# Side-chain substitutions in a minibinder against a ferritin-like protein

The starting design is a helical minibinder of 76 residues, modelled with its second and third helices against a bacterial ferritin-like diiron domain-containing protein.

Target: MTRFISRTEAIEKLNALLAEELEAAIRYLHLSSMVQGIDRLIVQKVLQENHDETIEHAQQVSEKILQLGGNPTPRIQLDLDGRRYSGPQAIAEALIFEQAALDGYRDLLDHVDGSGDVVLEEFARQQVAVESEHVAQLQMLLVEAPVGDQ

Starting binder: SEAEEEAEVARLKAALIPALRLMIAAVKAVEGDKSENVQFLREILDNVITYKHTSGQVRLIRRSVNVLFNRFARRQ

Co-folded model of the target and the binder:
């Protein structure tokens, strides 16, 4: 038995992930523009750095698709609302789409891990680790816990 | 209570302000005094000193600046 996917199927999953990365980059730009409040400056910086990293991930996915013999053909569909966000609200919105990206990379890994395609296995594993760190960082920003005692 | 909140904010800022000064010094040592990162951290420090915050806001600033500084440190 094998649960492994073909290269064609891997390219399809990677194109869906590429679309999610590109949509996330646009969502980060939007959230950064729409955040308000006294903590705006620090939250904007976090969101702007996450945007920049997301663009790099999109390029990595595009290059992987090309390496596998496919063409990057993501389908972008995005609606943005005109709401203003507090810092925590913007972080919570980011957590939603970062979790979706993590779930997508976990799905890819589930279909390639152990297949013997070491390049694809390592790429999927690396992306799961990176996205897990992004999700964890956003979760930690939302948790109100003491840093130390006085 | 309001007194407990004020005391918590003061406690958080008393720890955060020296930490920000150390981070500014560390970034300045690597990138120089005209660094955009140095100027950004100085703006954060000015915000923490100048404005009234809730304890939740100070904790968010602290955690956010720690994330940003850890990323800076990894790039070195």
């Amino acid at each position: 038995m094998t649960r492994f996917i073909s290269r064609t199927e891997a390219i399809e999953k990677l194109n869906a992930l590429l679309a999610e990365e590109l949509e996330a980059a646009i969502r980060y730009l939007h959230l950064s523009s729409m955040v308000q409040g006294i903590d705006r400056l620090i939250v904007q910086k976090v969101l702007q750095e996450n945007h920049d990293e997301t663009i790099e991930h999109a390029q990595q996915v595009s290059e992987k698709i090309l390496q596998l013999g496919g063409n990057p053909t993501p389908r972008i569909q995005l609606d943005l609302d005109g709401r203003r966000y507090s810092g925590p609200q913007a972080i919570a919105e980011a957590l939603i789409f970062e979790q979706a990206a993590l779930d997508g990379y976990r799905d890819l890994l589930d279909h390639v891990d152990g297949s013997g395609d070491v390049v694809l296995e390592e790429f999927a594993r690396q992306q799961v680790a990176v996205e897990s760190e992004h999700v964890a960082q956003l979760q930690m920003l939302l948790v109100e816990a003491p840093v130390g005692d006085q | 209570s309001e007194a407990e909140e004020e005391a918590e904010v003061a406690r958080l800022k008393a720890a955060l302000i020296p930490a920000l000064r150390l981070m500014i010094a560390a970034v300045k040592a690597v990138e120089g005094d005209k660094s955009e990162n140095v100027q950004f951290l100085r703006e954060i420090l000015d915000n923490v000193i100048t404005y009234k915050h809730t304890s939740g806001q100070v904790r968010l600033i602290r955690r956010s600046v720690n994330v940003l500084f850890n990323r800076f440190a990894r790039r070195q």

Binder helix 2 lays Phe40 and Ile44 over target Leu41 and Ile42, and the following loop covers target Ile38. Helix 3 contributes Leu60, Leu68 and several arginines. All structures and binding effects here are predictions, not experimental findings.

Substitutions are always in the binder. Each mutant is built on and compared with the baseline, the best design so far.

## 1. Positions 40, 43 and 64

This mutant changes phenylalanine 40 to asparagine, glutamate 43 to methionine and serine 64 to methionine. Phe40 covers target Leu41, Ile42 and Lys45, Glu43 grazes Leu41, and Ser64 meets Ile42.

Computed binding goes down. Met64 reaches a hydrophobic target patch including Val43 and Leu141, but binder Leu60 loses those two contacts, and Asn40 only brushes target Lys45. These losses may outweigh the gains.

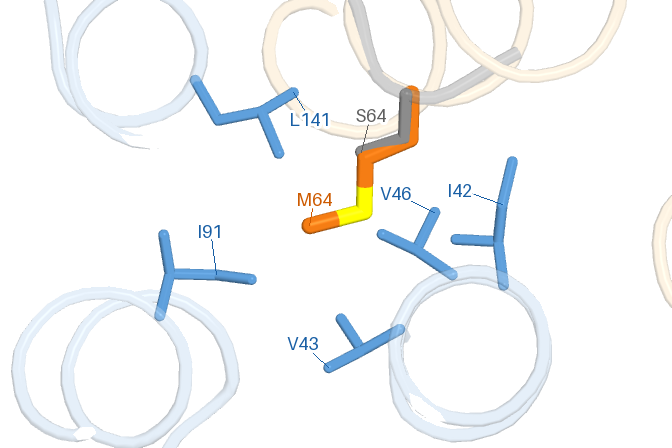
Serine 64 (gray) to methionine (orange), with target Ile42, Val43, Val46, Ile91 and Leu141 (blue). The close-ups each come from a single predicted structure, whose polar contacts are dashed; the description keeps to bonds found in a majority of the models.

## 2. Position 37

On helix 2, asparagine 37 to glutamine lengthens a side chain that grazes target Lys45.

The substitution is predicted to be tolerated, and the baseline stays. Gln37 only brushes target Lys45 and Glu49, so neither amide seems to contribute much.

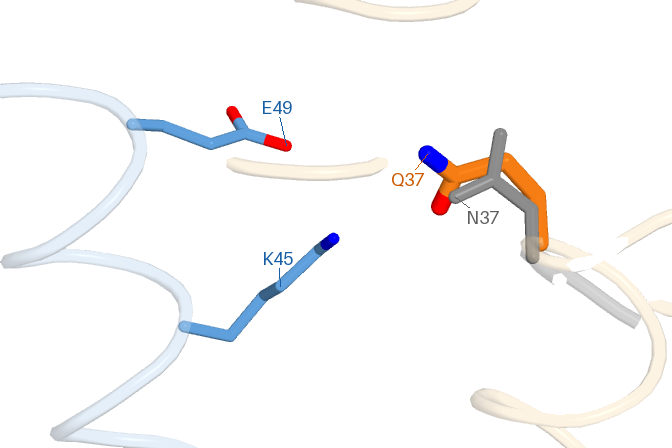
Asparagine 37 to glutamine, with target Lys45 and Glu49.

## 3. Positions 11 and 74

Arginine 11 to glutamate is paired with arginine 74 to leucine. Arg11, on helix 1, skims target Gly148 and Asp149, while Arg74 forms a salt bridge with target Glu133.

The calculation strongly disfavors the pair. Neither new residue holds a steady contact, and target Glu49 switches its salt bridge from binder Arg71 to Arg75. Removing positive charge near acidic partners probably hurts.

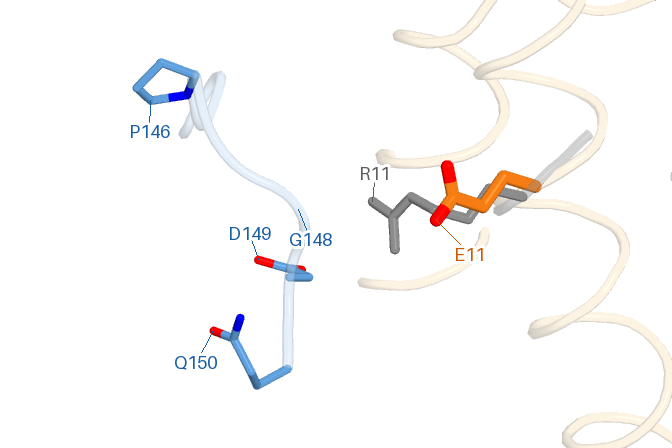
Arginine 11 to glutamate, with target Pro146, Gly148, Asp149 and Gln150.

## 4. Positions 60, 68 and 74

Helix 3 takes leucine 60 to arginine, leucine 68 to methionine and arginine 74 to isoleucine. Leu60 sits among target Asp39, Val43, Pro88 and Leu141. Leu68 lies against target Lys45, Val46 and Glu49, and Arg74 pairs with Glu133.

This is predicted to be very damaging, and no reliable complex emerges. Placing a charge in a largely hydrophobic pocket is one plausible cause.

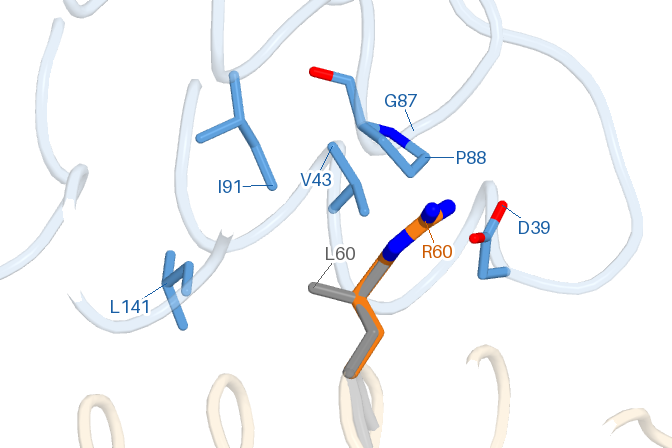
Leucine 60 to arginine, overlaid on the baseline pose, with target Val43, Pro88 and Leu141.

## 5. Position 67

Valine 67 to leucine enlarges a helix 3 residue that just reaches target Gln137 and Leu141.

Computed binding goes up, and this mutant becomes the baseline. Leu67 rests against both residues, suggesting that its extra carbon closes a gap.

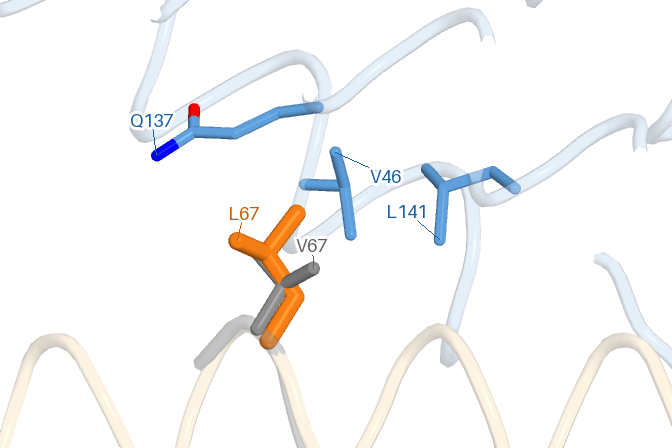
Valine 67 to leucine, with target Val46, Gln137 and Leu141.

## 6. Positions 59 and 62

Arginine 59 to isoleucine and arginine 62 to histidine both face the target's C-terminal tail. There, Arg59 touches target Ala145 and Arg62 forms a salt bridge with Asp149.

The pair is predicted to be advantageous and is carried forward. Ile59 only grazes target Ala145, His62 has no steady partner, and binder Ile61 replaces Leu60 against target Asp39. These contacts do not explain the gain.

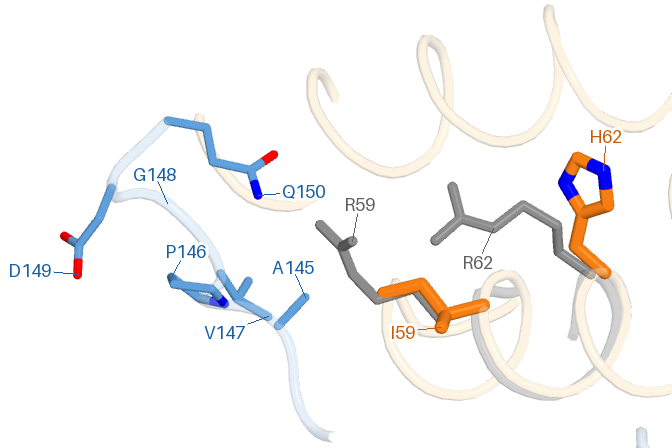
Arginine 59 to isoleucine and arginine 62 to histidine, with target Ala145 through Gln150.

## 7. Positions 63 and 65

This mutant combines arginine 63 to tyrosine with valine 65 to serine. Arg63 hydrogen-bonds to the target backbone at Met140, Leu141 and Val143, whereas Val65 merely skims target Ile42.

The result is computed to be highly unfavorable, with no dependable placement. Tyrosine probably cannot replace arginine as a donor to several backbone carbonyls, though the serine may also matter.

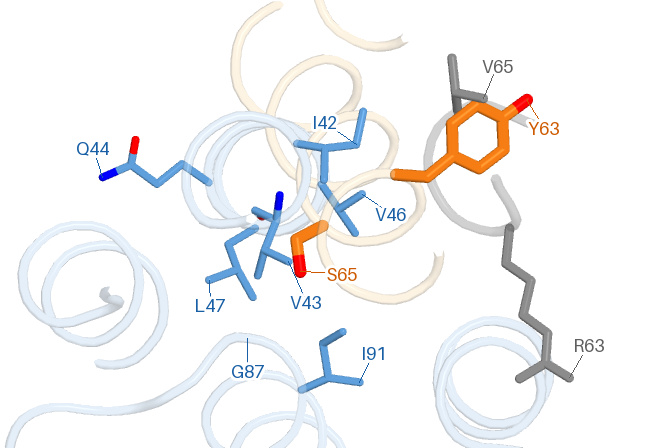
Arginine 63 to tyrosine and valine 65 to serine, overlaid on the baseline pose, with target Ile42, Val43 and Val46.

## 8. Positions 53, 60 and 71

The substitutions are histidine 53 to isoleucine, leucine 60 to histidine and arginine 71 to asparagine. Loop residue His53 covers target Ile38, and Leu60 fills its pocket. Arg71 pairs with target Glu49 and hydrogen-bonds to Asn50 and Gln137.

Computed binding drops sharply, leaving the geometry uncertain. Histidine may be too polar for the pocket, and asparagine too short for Arg71's partners.

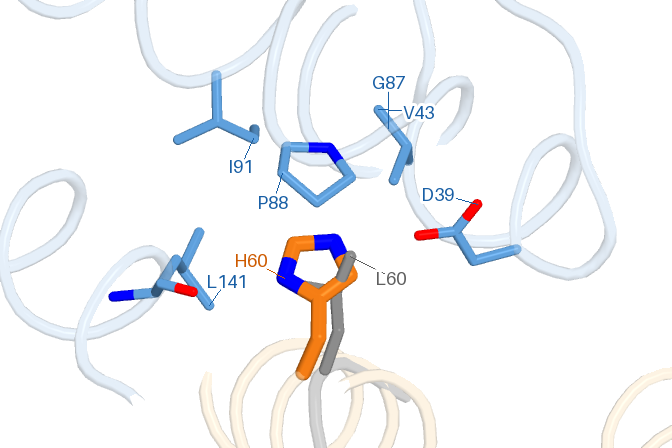
Leucine 60 to histidine, with target Val43, Pro88, Ile91 and Leu141.

## 9. Positions 11, 68 and 75

Arginine 11 to histidine accompanies leucine 68 to alanine and arginine 75 to tyrosine. Arg11 has no stable contact here. Leu68 spans target Ile42, Lys45, Val46 and Glu49, and Arg75 forms a salt bridge with that glutamate.

The mutant is strongly disfavored by the calculation, which cannot place it reliably. Lost leucine packing and a lost charge pair are both possible causes.

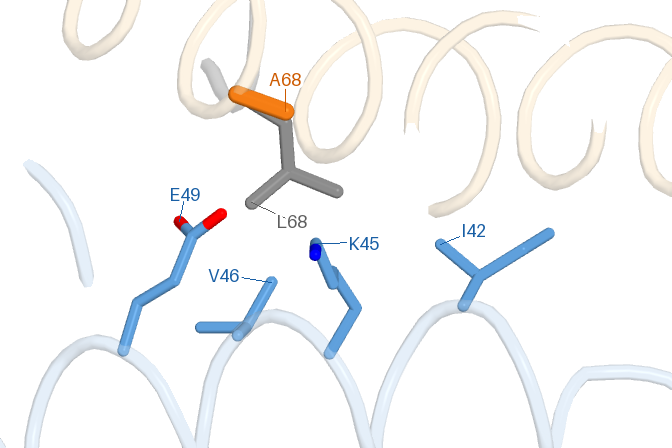
Leucine 68 to alanine, with target Ile42, Lys45, Val46 and Glu49.

## 10. Positions 43, 60 and 65

Here the changes are glutamate 43 to asparagine, leucine 60 to tyrosine and valine 65 to alanine. Glu43 leans on target Leu41, Leu60 occupies its pocket, and Val65 brushes target Ile42.

Together they are predicted to diminish binding greatly. Tyr60 keeps the pocket contacts and hydrogen-bonds to the backbone of target Gly87, but Asn43 releases target Leu41 and binder Gln57 leaves target Ile38. The larger ring may displace its neighbors.

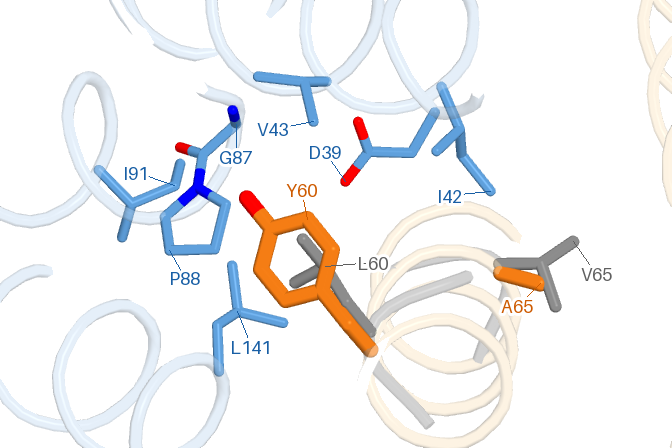
Leucine 60 to tyrosine and valine 65 to alanine, with target Ile42, Gly87, Pro88 and Leu141.

## 11. Positions 37, 40 and 74

Asparagine 37 to tyrosine joins phenylalanine 40 to glutamate and arginine 74 to asparagine. Asn37 grazes target Lys45, Phe40 covers target Leu41, Ile42 and Lys45, and Arg74 pairs with target Glu133.

Computed binding falls steeply, and no trustworthy arrangement appears. A carboxylate probably suits the hydrophobic patch poorly, and losing the salt bridge may add to the cost.

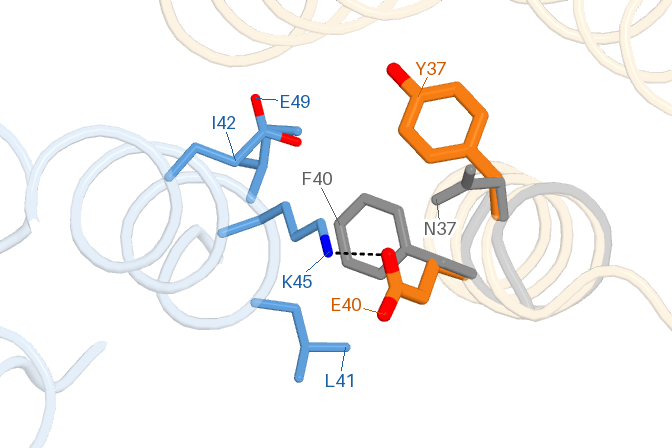
Phenylalanine 40 to glutamate and asparagine 37 to tyrosine, with target Leu41, Ile42, Lys45 and Glu49.

## 12. Positions 12, 59 and 65

This mutant changes leucine 12 to aspartate, isoleucine 59 to arginine and valine 65 to alanine. Leu12, on helix 1, has no steady partner. Ile59 and Val65 skim target Ala145 and Ile42, respectively.

The calculation favors the set, which becomes the baseline. Arg59 hydrogen-bonds to the backbone of target Glu144 and lies along Ala145 to Val147. Binder His62 and Arg63 gain tail contacts too, while Asp12 and Ala65 touch the target only lightly. A closer fit to the tail may explain the gain, but no substitution is isolated.

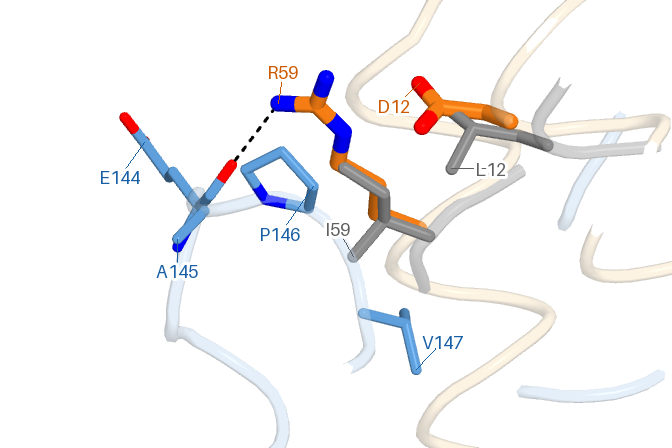
Isoleucine 59 to arginine and leucine 12 to aspartate, with target Glu144 through Val147.

## 13. Positions 40, 59 and 65

Phenylalanine 40 to valine comes with arginine 59 to lysine and alanine 65 to aspartate. Phe40 covers its hydrophobic patch, Arg59 holds the tail, and Ala65 grazes target Ile42.

The combination is predicted to be severely damaging, and its placement is unresolved. Reduced packing, weaker hydrogen bonding and a charge near target Ile42 could each contribute.

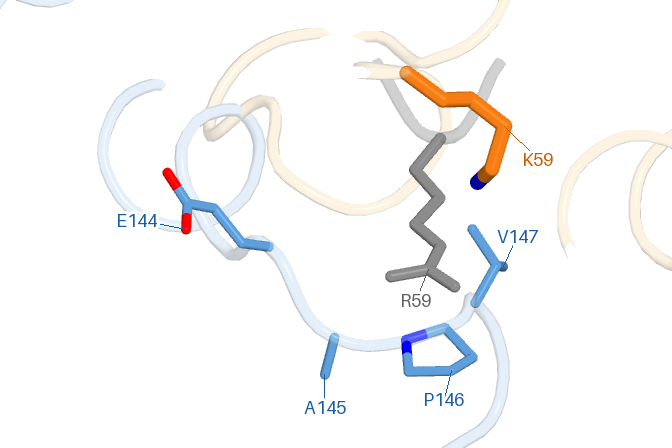
Arginine 59 to lysine, overlaid on the baseline pose, with target Glu144 through Val147.

## 14. Position 63

Arginine 63 to phenylalanine replaces a residue that rests on target Met140 and Leu141 and now hydrogen-bonds to the target backbone at Val143, Ala145 and Pro146.

This alone is computed to be very unfavorable, yielding no credible complex. Phenylalanine's side chain cannot donate those bonds. As with tyrosine, a ring seems a poor replacement for the guanidinium group.

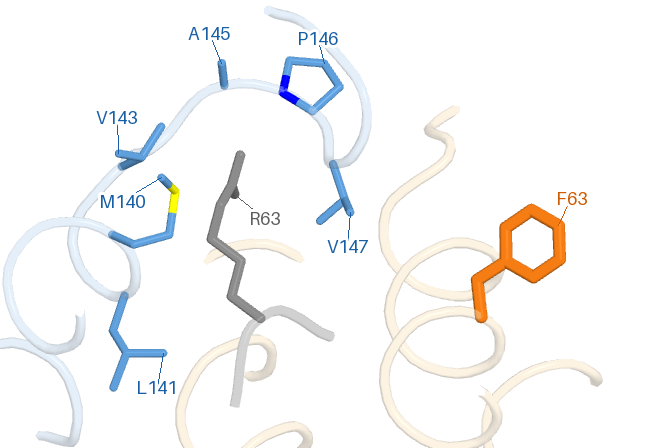
Arginine 63 to phenylalanine, overlaid on the baseline pose, with target Met140, Leu141, Val143 and Ala145.

## 15. Position 60

Leucine 60 to histidine now appears alone. The leucine nestles among target Val43, Gly87, Pro88, Ile91 and Leu141.

Computed binding goes down sharply. His60 hydrogen-bonds to the backbone of target Leu141 but loses Val43, Gly87 and Ile91, and binder Arg59 and Arg63 shed some packing. The new bond apparently cannot repay the lost hydrophobic fit.

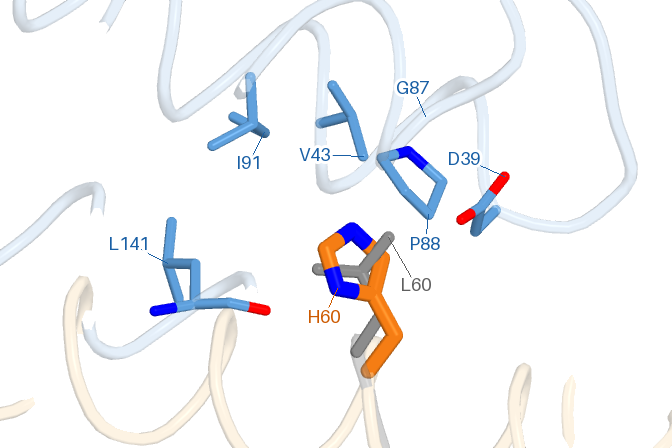
Leucine 60 to histidine, with target Asp39, Val43, Pro88, Ile91 and Leu141.

## 16. Positions 43, 59 and 68

The substitutions are glutamate 43 to methionine, arginine 59 to lysine and leucine 68 to phenylalanine. Glu43 meets target Leu41, Arg59 holds the tail, and Leu68 spans target Ile42, Lys45, Val46 and Glu49.

The calculation heavily disfavors this mutant. The binder shifts, Lys59 lets go of the tail, Met43 only grazes target Leu41, and Phe68 retains just target Lys45. The ring may be too bulky, and lysine may lack arginine's reach.

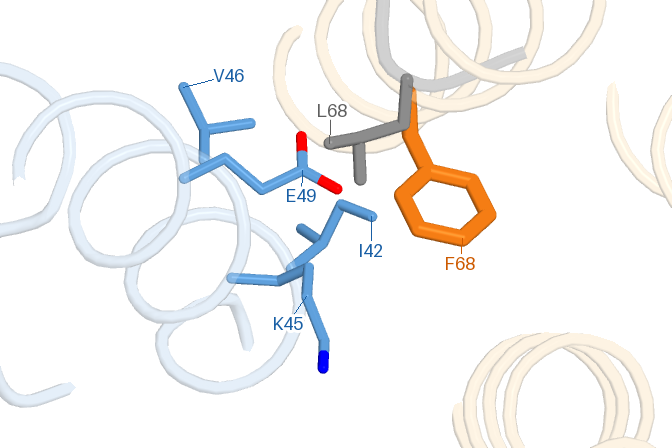
Leucine 68 to phenylalanine, with target Ile42, Lys45, Val46 and Glu49.

## 17. Position 61

Isoleucine 61 to valine trims a helix 3 side chain lying against target Asp39 and Ile42.

Computed binding is essentially unchanged, so the baseline keeps isoleucine. Val61 preserves both contacts, suggesting that the extra carbon is dispensable.

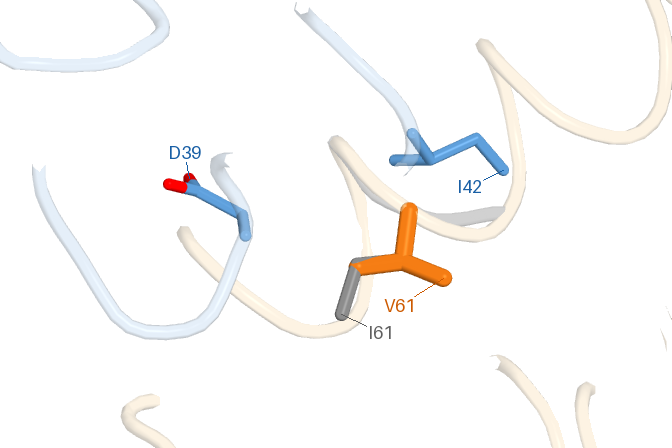
Isoleucine 61 to valine, with target Asp39 and Ile42.

## What this target wants from a binder

The best design is mutant 12, predicted to bind far better than the start. It carries Asp12, His62, Ala65 and Leu67, with arginine again at position 59.

Its sequence: SEAEEEAEVARDKAALIPALRLMIAAVKAVEGDKSENVQFLREILDNVITYKHTSGQVRLIHRSANLLFNRFARRQ

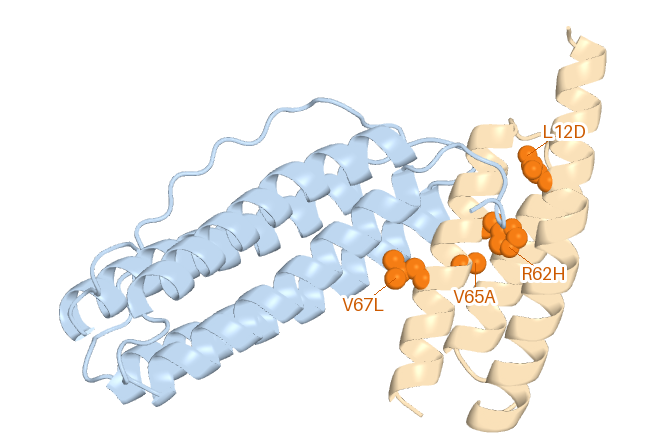
The final complex, with the target pale blue, the binder pale orange and side chains that differ from the start as orange spheres.

The predictions favor well-fitted aliphatic side chains on binder helix 3: Leu60 in the pocket around target Val43, Pro88 and Ile91, and Leu67 against target Gln137 and Leu141. They also favor binder Arg63, which donates hydrogen bonds to the backbone of the target's tail. Single substitutions support all three choices.

Combined substitutions suggest, less directly, keeping binder Phe40 and Leu68 on the helix around target Ile42, Arg59 along the tail, and Arg71 and Arg74 opposite target Glu49 and Glu133. Conservative changes at binder positions 37 and 61 are predicted to be tolerated.

The calculation disfavors polar or bulky residues at binder position 60, aromatic rings at 63, and combinations that strip away hydrophobic cover or the salt bridges to the target's helices.